The target is the toxin Cry1Ac domain D-VI-related protein from Listeria rocourtiae.

Target sequence: DAASKAVKELFTNDDSSSNSIKNLTDQTAINNAKALVDKVTDPTVKTALEQDVAKAQNLLDAKNAAIQAEKDRQDAASKAVKELFTNDDSSSNSIKNLTDQTAINDAKALVDKVTDPTVKAALEQDIAKAQNLLDAKNAAIQAESTVKALFNNDDTKGTIKNTTDQAAIDTAQQLVNSVTDSDKKNRITT

Starting minibinder sequence: DASDDQYQRILQRLLRRARRNLRRQIRGRARGGDGSELPEDFPFDDDDDEDDDDAEEFFRAWRRSF

All structures and outcomes described here are computed by a structural model and remain unverified by measurement.

The first design, Asp4Glu/Ala18Pro/Asp52Met/Phe66Glu, alters the binder's salt bridge to target Arg187 and its contacts with Phe151/Ile169, Thr156/Lys157 and Ala136/Lys137, respectively. Predicted binding is far worse than that of the starting sequence, which remains the baseline. No reliable pose emerges. Proline probably disrupts the binder's first helix, although any of the mutations could contribute.

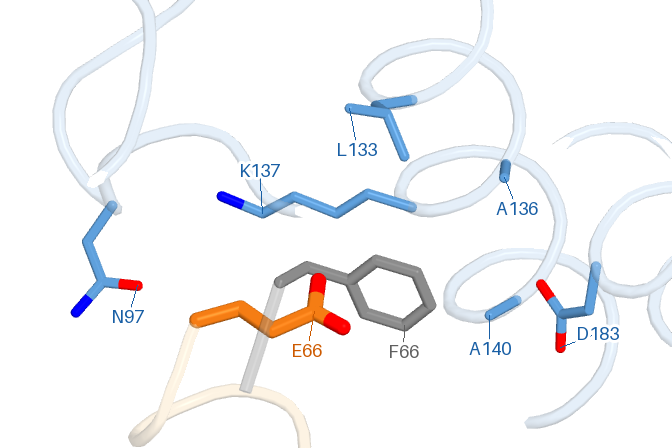
Phe66Glu overlaid on the baseline pose near target Ala136 and Lys137, with the old side chain gray, the new one orange and target residues blue. Dashes in these pictures mark polar contacts in a single prediction; the text follows the consensus of the predictions, so the two can differ.

In Asp1Phe/Arg19Phe/Leu22Val/Asp49Trp, the binder's aspartates are peripheral, whereas Arg19 hydrogen-bonds to target Gln173 and Leu22 rests against target Ile160, Asp165, Gln166 and Ile169. Relative to the baseline, the mutations are predicted to weaken association greatly. The model cannot place this binder with confidence. Phenylalanine cannot supply arginine's hydrogen bond, and valine may underfill leucine's site.

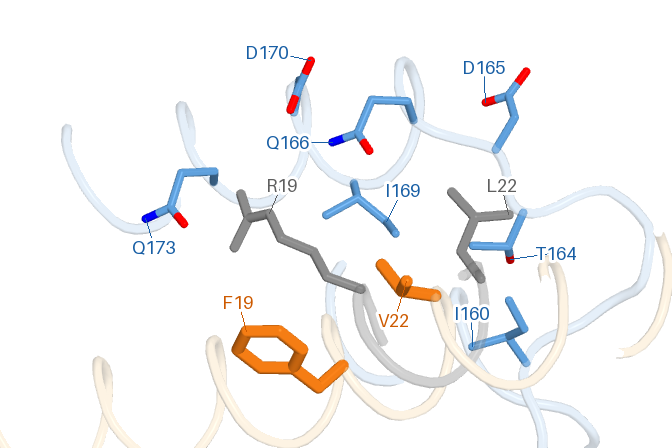
Leu22Val and Arg19Phe overlaid on the baseline pose near target Ile160, Ile169 and Gln173.

Gln12Glu/Asp51Ala changes a hydrogen-bond partner of target Gln173 and a binder residue with no lasting target contact. The variant has similar predicted affinity and is not retained. Glutamate keeps the bond, presumably by accepting it from the target's amide.

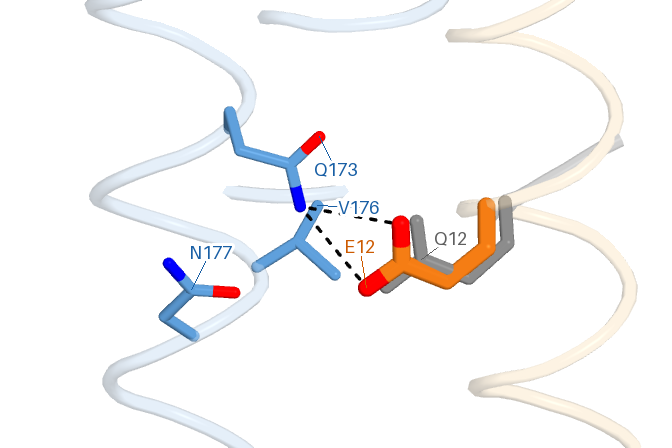
Gln12Glu beside target Gln173, Val176 and Asn177.

Arg17Tyr/Phe59His replaces an arginine that meets target Phe151 and bonds to the Thr156 and Lys157 backbone, and a ring lying against target Glu144 and Lys148. Binding is predicted to be worse than the baseline's. The pose shifts, binder His59 moves to target Lys157, and binder Glu56 loses its salt bridge to target Lys148. Tyr17 still engages the target loop, so the more polar ring at 59 may be responsible.

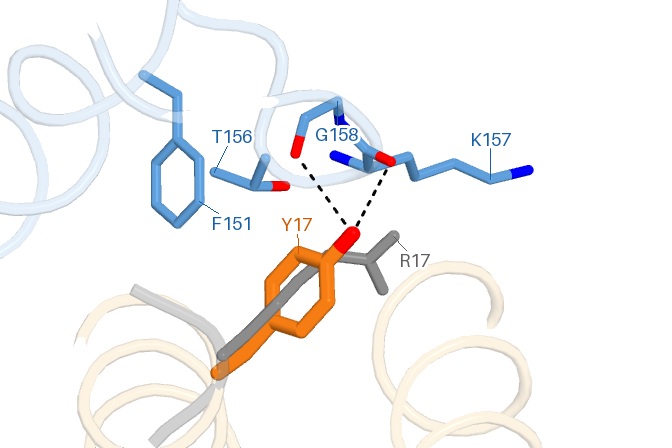
Arg17Tyr beside target Phe151, Thr156, Lys157 and Gly158.

Asn21Arg/Trp62Phe changes binder residues touching target Ile160 and Ala140, respectively. Modelled association is essentially unaltered, and the baseline stands. Arg21 adds hydrogen bonds to the backbone of target Lys157 and Gly158, while Phe62 only grazes Ala140. Exposed hydrogen bonds may gain little because they replace bonds to water.

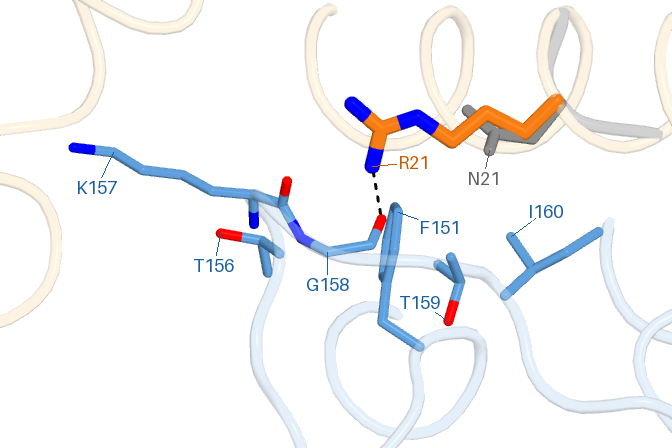
Asn21Arg beside target Lys157, Gly158 and Ile160.

Gln12Phe/Trp62Ser removes the binder amide bonded to target Gln173 and the indole against target Ala140. Expected affinity is similar, so neither mutation is kept. Phe12 leans on target Val176, and Ser62 makes no persistent contact. Both original contacts appear dispensable, though a gain could mask a loss.

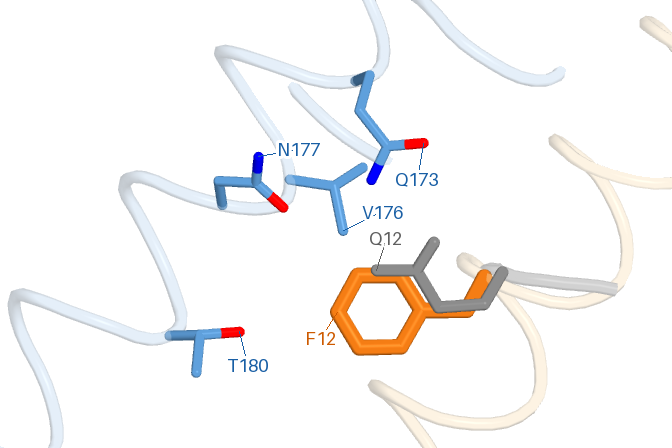
Gln12Phe beside target Gln173 and Val176.

Arg17Leu/Asp51Asn alters the binder arginine bonded to the backbone of target Thr156 and Lys157, plus a noncontacting aspartate. Predicted binding is on par with the baseline, which stays. Leu17 loses the hydrogen bonds but still touches target Phe151, suggesting that nonpolar contact suffices here.

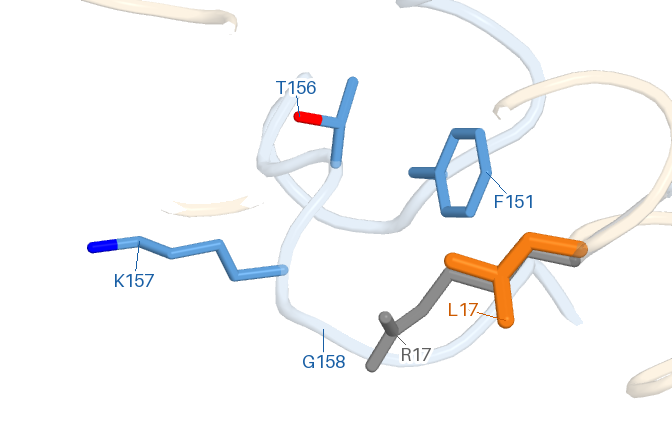
Arg17Leu beside target Phe151, Thr156 and Lys157.

In Asp1Trp/Gln8Arg/Gln12Thr/Asp49Gln, the binder's aspartates skim target Arg187 and Lys157, while its glutamines touch target Thr180 and Gln173. The model predicts little change in association, and the design is set aside. Trp1 settles against Arg187, Arg8 keeps Thr180 but approaches the like-charged target Lys184, and Thr12 loses the hydrogen bond. Small gains and losses may cancel.

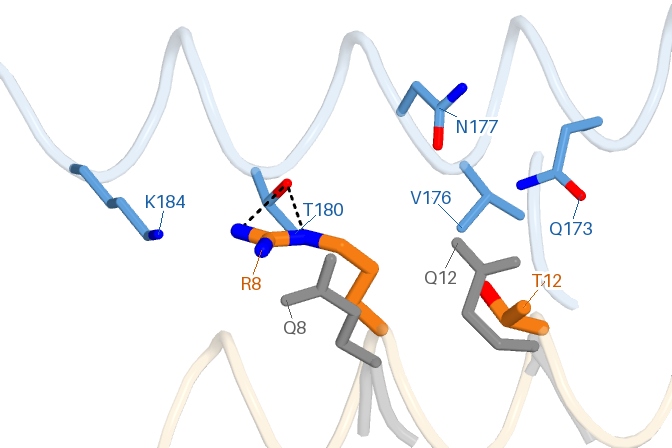
Gln8Arg and Gln12Thr near target Gln173, Thr180 and Lys184.

Leu11Tyr/Gln25Glu/Glu56Asn/Phe66Lys changes the binder's contacts with target Val147/Val176, Ile160, Lys148 and Ala136/Lys137, respectively. The variant has far lower predicted affinity than the baseline and no dependable pose. Tyrosine may crowd the valines, but losing the Lys148 salt bridge or bringing lysine near Lys137 could also matter.

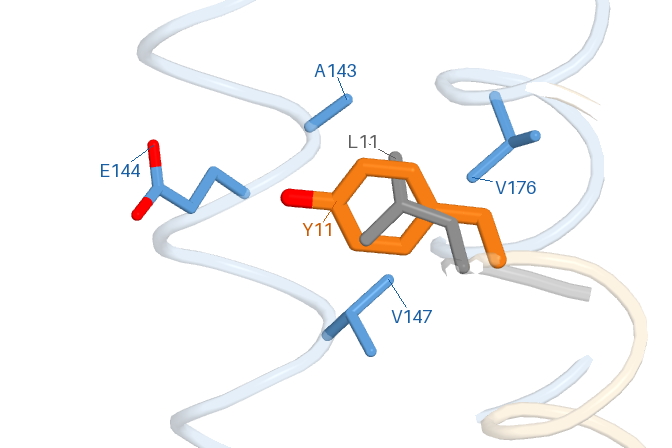
Leu11Tyr near target Val147 and Val176.

Asp4Glu/Leu15Arg lengthens the binder's salt-bridge partner for target Arg187 and replaces a leucine nestled among target Val147, Ala172, Gln173 and Val176. Binding is predicted to be far worse than the baseline's, and the binder's placement is uncertain. Burying arginine's charge in this largely nonpolar site is the likeliest cause.

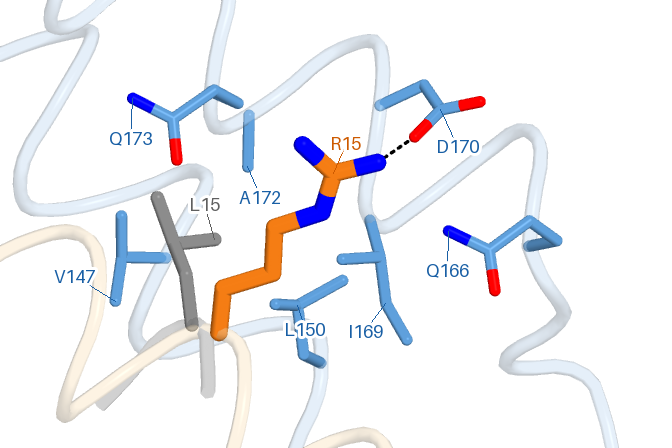
Leu15Arg near target Val147, Ala172 and Gln173.

Leu14Tyr/Pro39Lys changes a binder leucine against target Val147 and Thr156, and a proline with no stable target contact. The pair is predicted to strengthen association and becomes the new baseline. Tyr14 keeps the same partners, while binder Gln8 gains a hydrogen bond to the target Val176 backbone and binder Leu11 reaches target Glu144. The ring may fill its site better, although Lys39, still out of contact, could act through the binder's fold.

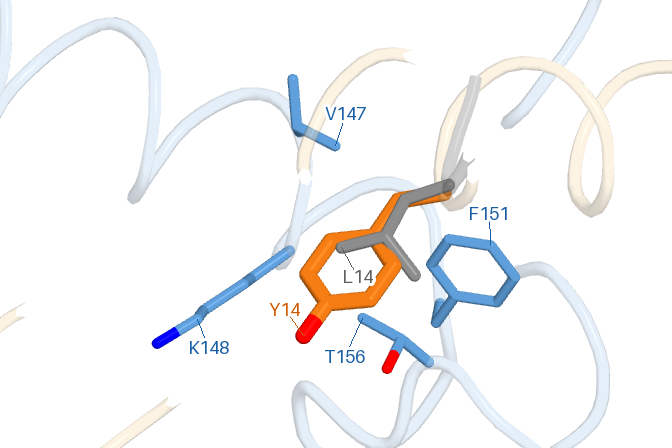
Leu14Tyr beside target Val147, Phe151 and Thr156.

Tyr7Phe/Asn21Arg alters a binder tyrosine that touches target Ala140 and Val179 and bonds to the Ala140 backbone, along with the asparagine against target Ile160. Predicted affinity resembles that of the new baseline, which is retained. Phe7 preserves the packing without the hydrogen bond, and Arg21 again bonds to the target loop. The hydroxyl seems optional.

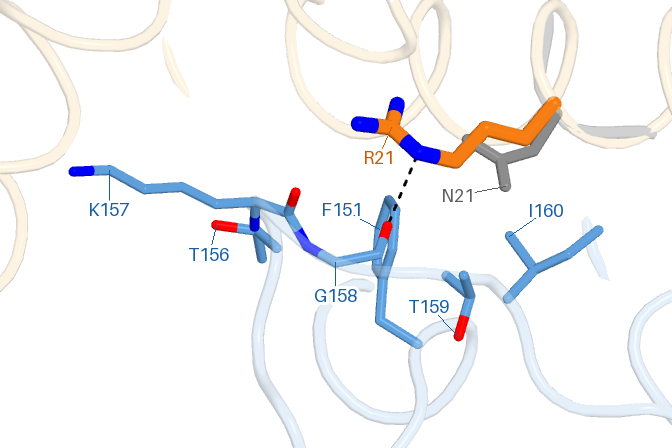
Asn21Arg near target Lys157, Gly158 and Ile160.

Tyr14Asp/Leu22Val/Phe59Tyr/Phe66Ile changes binder residues lying against target Val147, Ile160, Glu144/Lys148 and Ala136/Lys137, respectively. Modelled binding is far worse than the baseline's. Asp14 bonds to target Thr156 but puts a charge beside Val147. Val22 loses target Ile160 and Gln166, Tyr59 bonds to Glu144 but leaves Lys148, and Ile66 gives up a backbone hydrogen bond to target Ile95. The new polar bonds apparently cannot repay the lost packing.

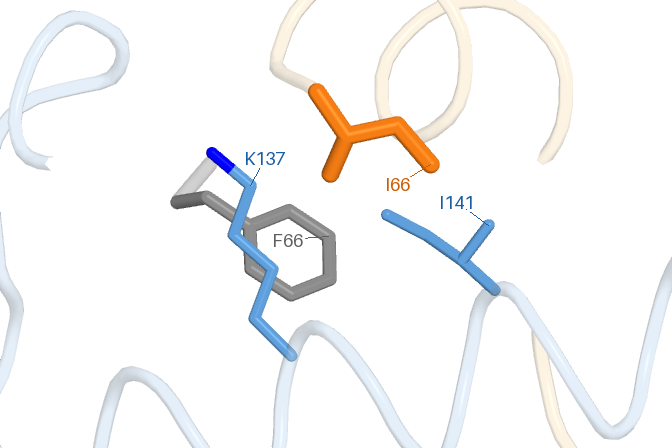
Phe66Ile near target Lys137 and Ile141, with the earlier binder overlaid on the new pose.

Asp4Glu/Leu15Asn/Arg19Met/Asp52Arg alters the binder's salt bridge to target Arg187, its leucine between target Val147 and Val176, and its hydrogen bonds to target Gln173 and Thr156. Relative to the baseline, predicted association is weaker. The binder sits differently, with those polar bonds gone, Asn15 touching only Val176, and Met19 spreading over target Ala172 and Val176. A polar residue at 15 again seems unsuitable, though its effect is not isolated.

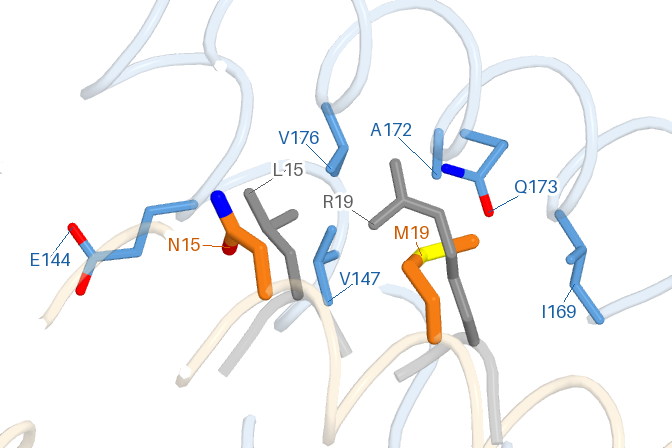
Arg19Met and Leu15Asn near target Val147, Ala172 and Val176, with the earlier binder overlaid on the new pose.

Tyr7Leu/Gln25Met replaces binder residues touching target Ala140/Val179 and Ile160, respectively. Expected affinity is similar, leaving the baseline in place. Leu7 retains only Ala140, Met25 keeps Ile160, and binder Glu56 loses its salt bridge to target Lys148. New contacts elsewhere, including binder Leu11 with target Ala143, may compensate.

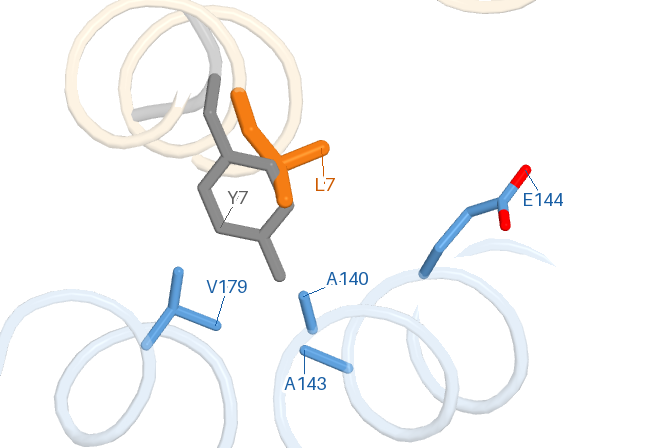
Tyr7Leu beside target Ala140, Glu144 and Val179.

Asn21Arg/Ser36Glu changes the binder asparagine against target Ile160 and a loop serine that makes no regular contact. Predicted binding matches the baseline's, and neither mutation is adopted. Arg21 again bonds to the backbone of target Lys157 and Gly158, while Glu36 stays clear. With every partner mutation tried, these extra bonds bring no evident benefit.

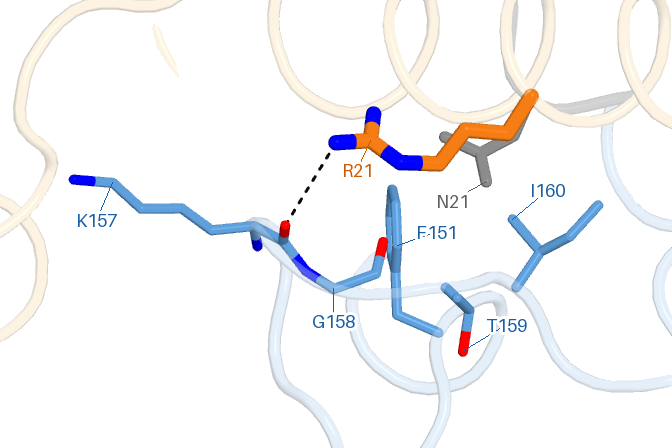
Asn21Arg alongside target Lys157, Gly158 and Ile160.

In Asp4Leu/Pro43Ala/Trp62Phe/Ser65Asn, binder Asp4 pairs with target Arg187 but lies near the like-charged Asp183. Binder Pro43 lacks a target contact, Trp62 touches target Ala140, and Ser65 bonds to Arg187. The mutations are predicted to strengthen association and are all carried forward. Leu4 rests against target Val179 and Asp183, Phe62 meets target Lys137 and Ala140, Asn65 brushes target Ser94 and Ile95, and binder Tyr7 now bonds to target Glu144. Exchanging repulsion at position 4 for nonpolar contact is a plausible explanation, but no design tests it alone.

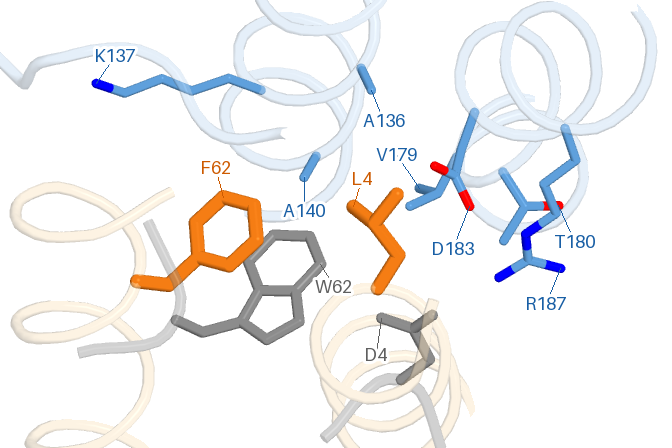
Asp4Leu and Trp62Phe near target Lys137, Ala140, Val179 and Asp183.

This design is the best overall, with a confidently modelled interface and far better predicted binding than the start. It carries Asp4Leu/Leu14Tyr/Pro39Lys/Pro43Ala/Trp62Phe/Ser65Asn.

Final sequence: DASLDQYQRILQRYLRRARRNLRRQIRGRARGGDGSELKEDFAFDDDDDEDDDDAEEFFRAFRRNF

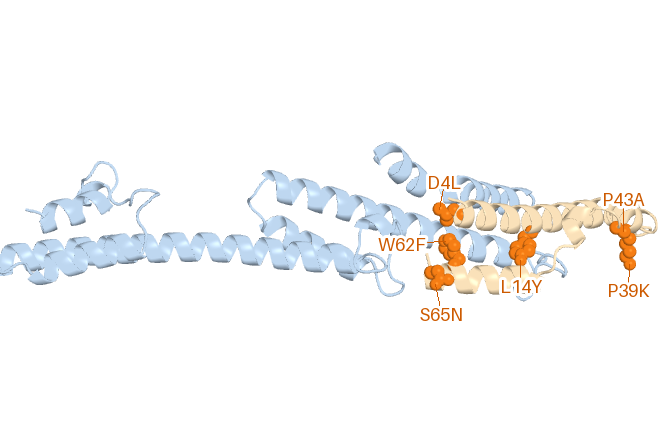
The final complex, with the target pale blue, the binder pale orange and side chains that differ from the start shown as orange spheres.

For this target, the predictions favor a binder helix with a continuous nonpolar face. Binder Leu11 and Leu15 cover target Val147 and Val176, Ala18 fits against target Phe151 and Ile169, and Leu22 reaches target Ile160. The best design extends this face with Tyr14 beside target Val147 and Thr156, and Leu4 beside target Val179. Binder Phe59 and Phe66 cover the target helix bearing Lys137, Glu144 and Lys148, supported by polar contacts from binder Arg19 to target Gln173 and binder Asp52 to target Thr156. Binder positions 7, 12, 17, 21 and 62 tolerate varied side chains, and extra hydrogen bonds from 21 offer no predicted gain.

The predictions disfavor designs with proline at binder position 18, charged or strongly polar residues at 14 or 15, tyrosine at 11, valine at 22, glutamate at 4, or replacements for Phe59 and Phe66. Each was tried only alongside other mutations, so the firmest lesson is the shared one: preserve the closely fitted nonpolar core, and do not count on added polar bonds to replace it.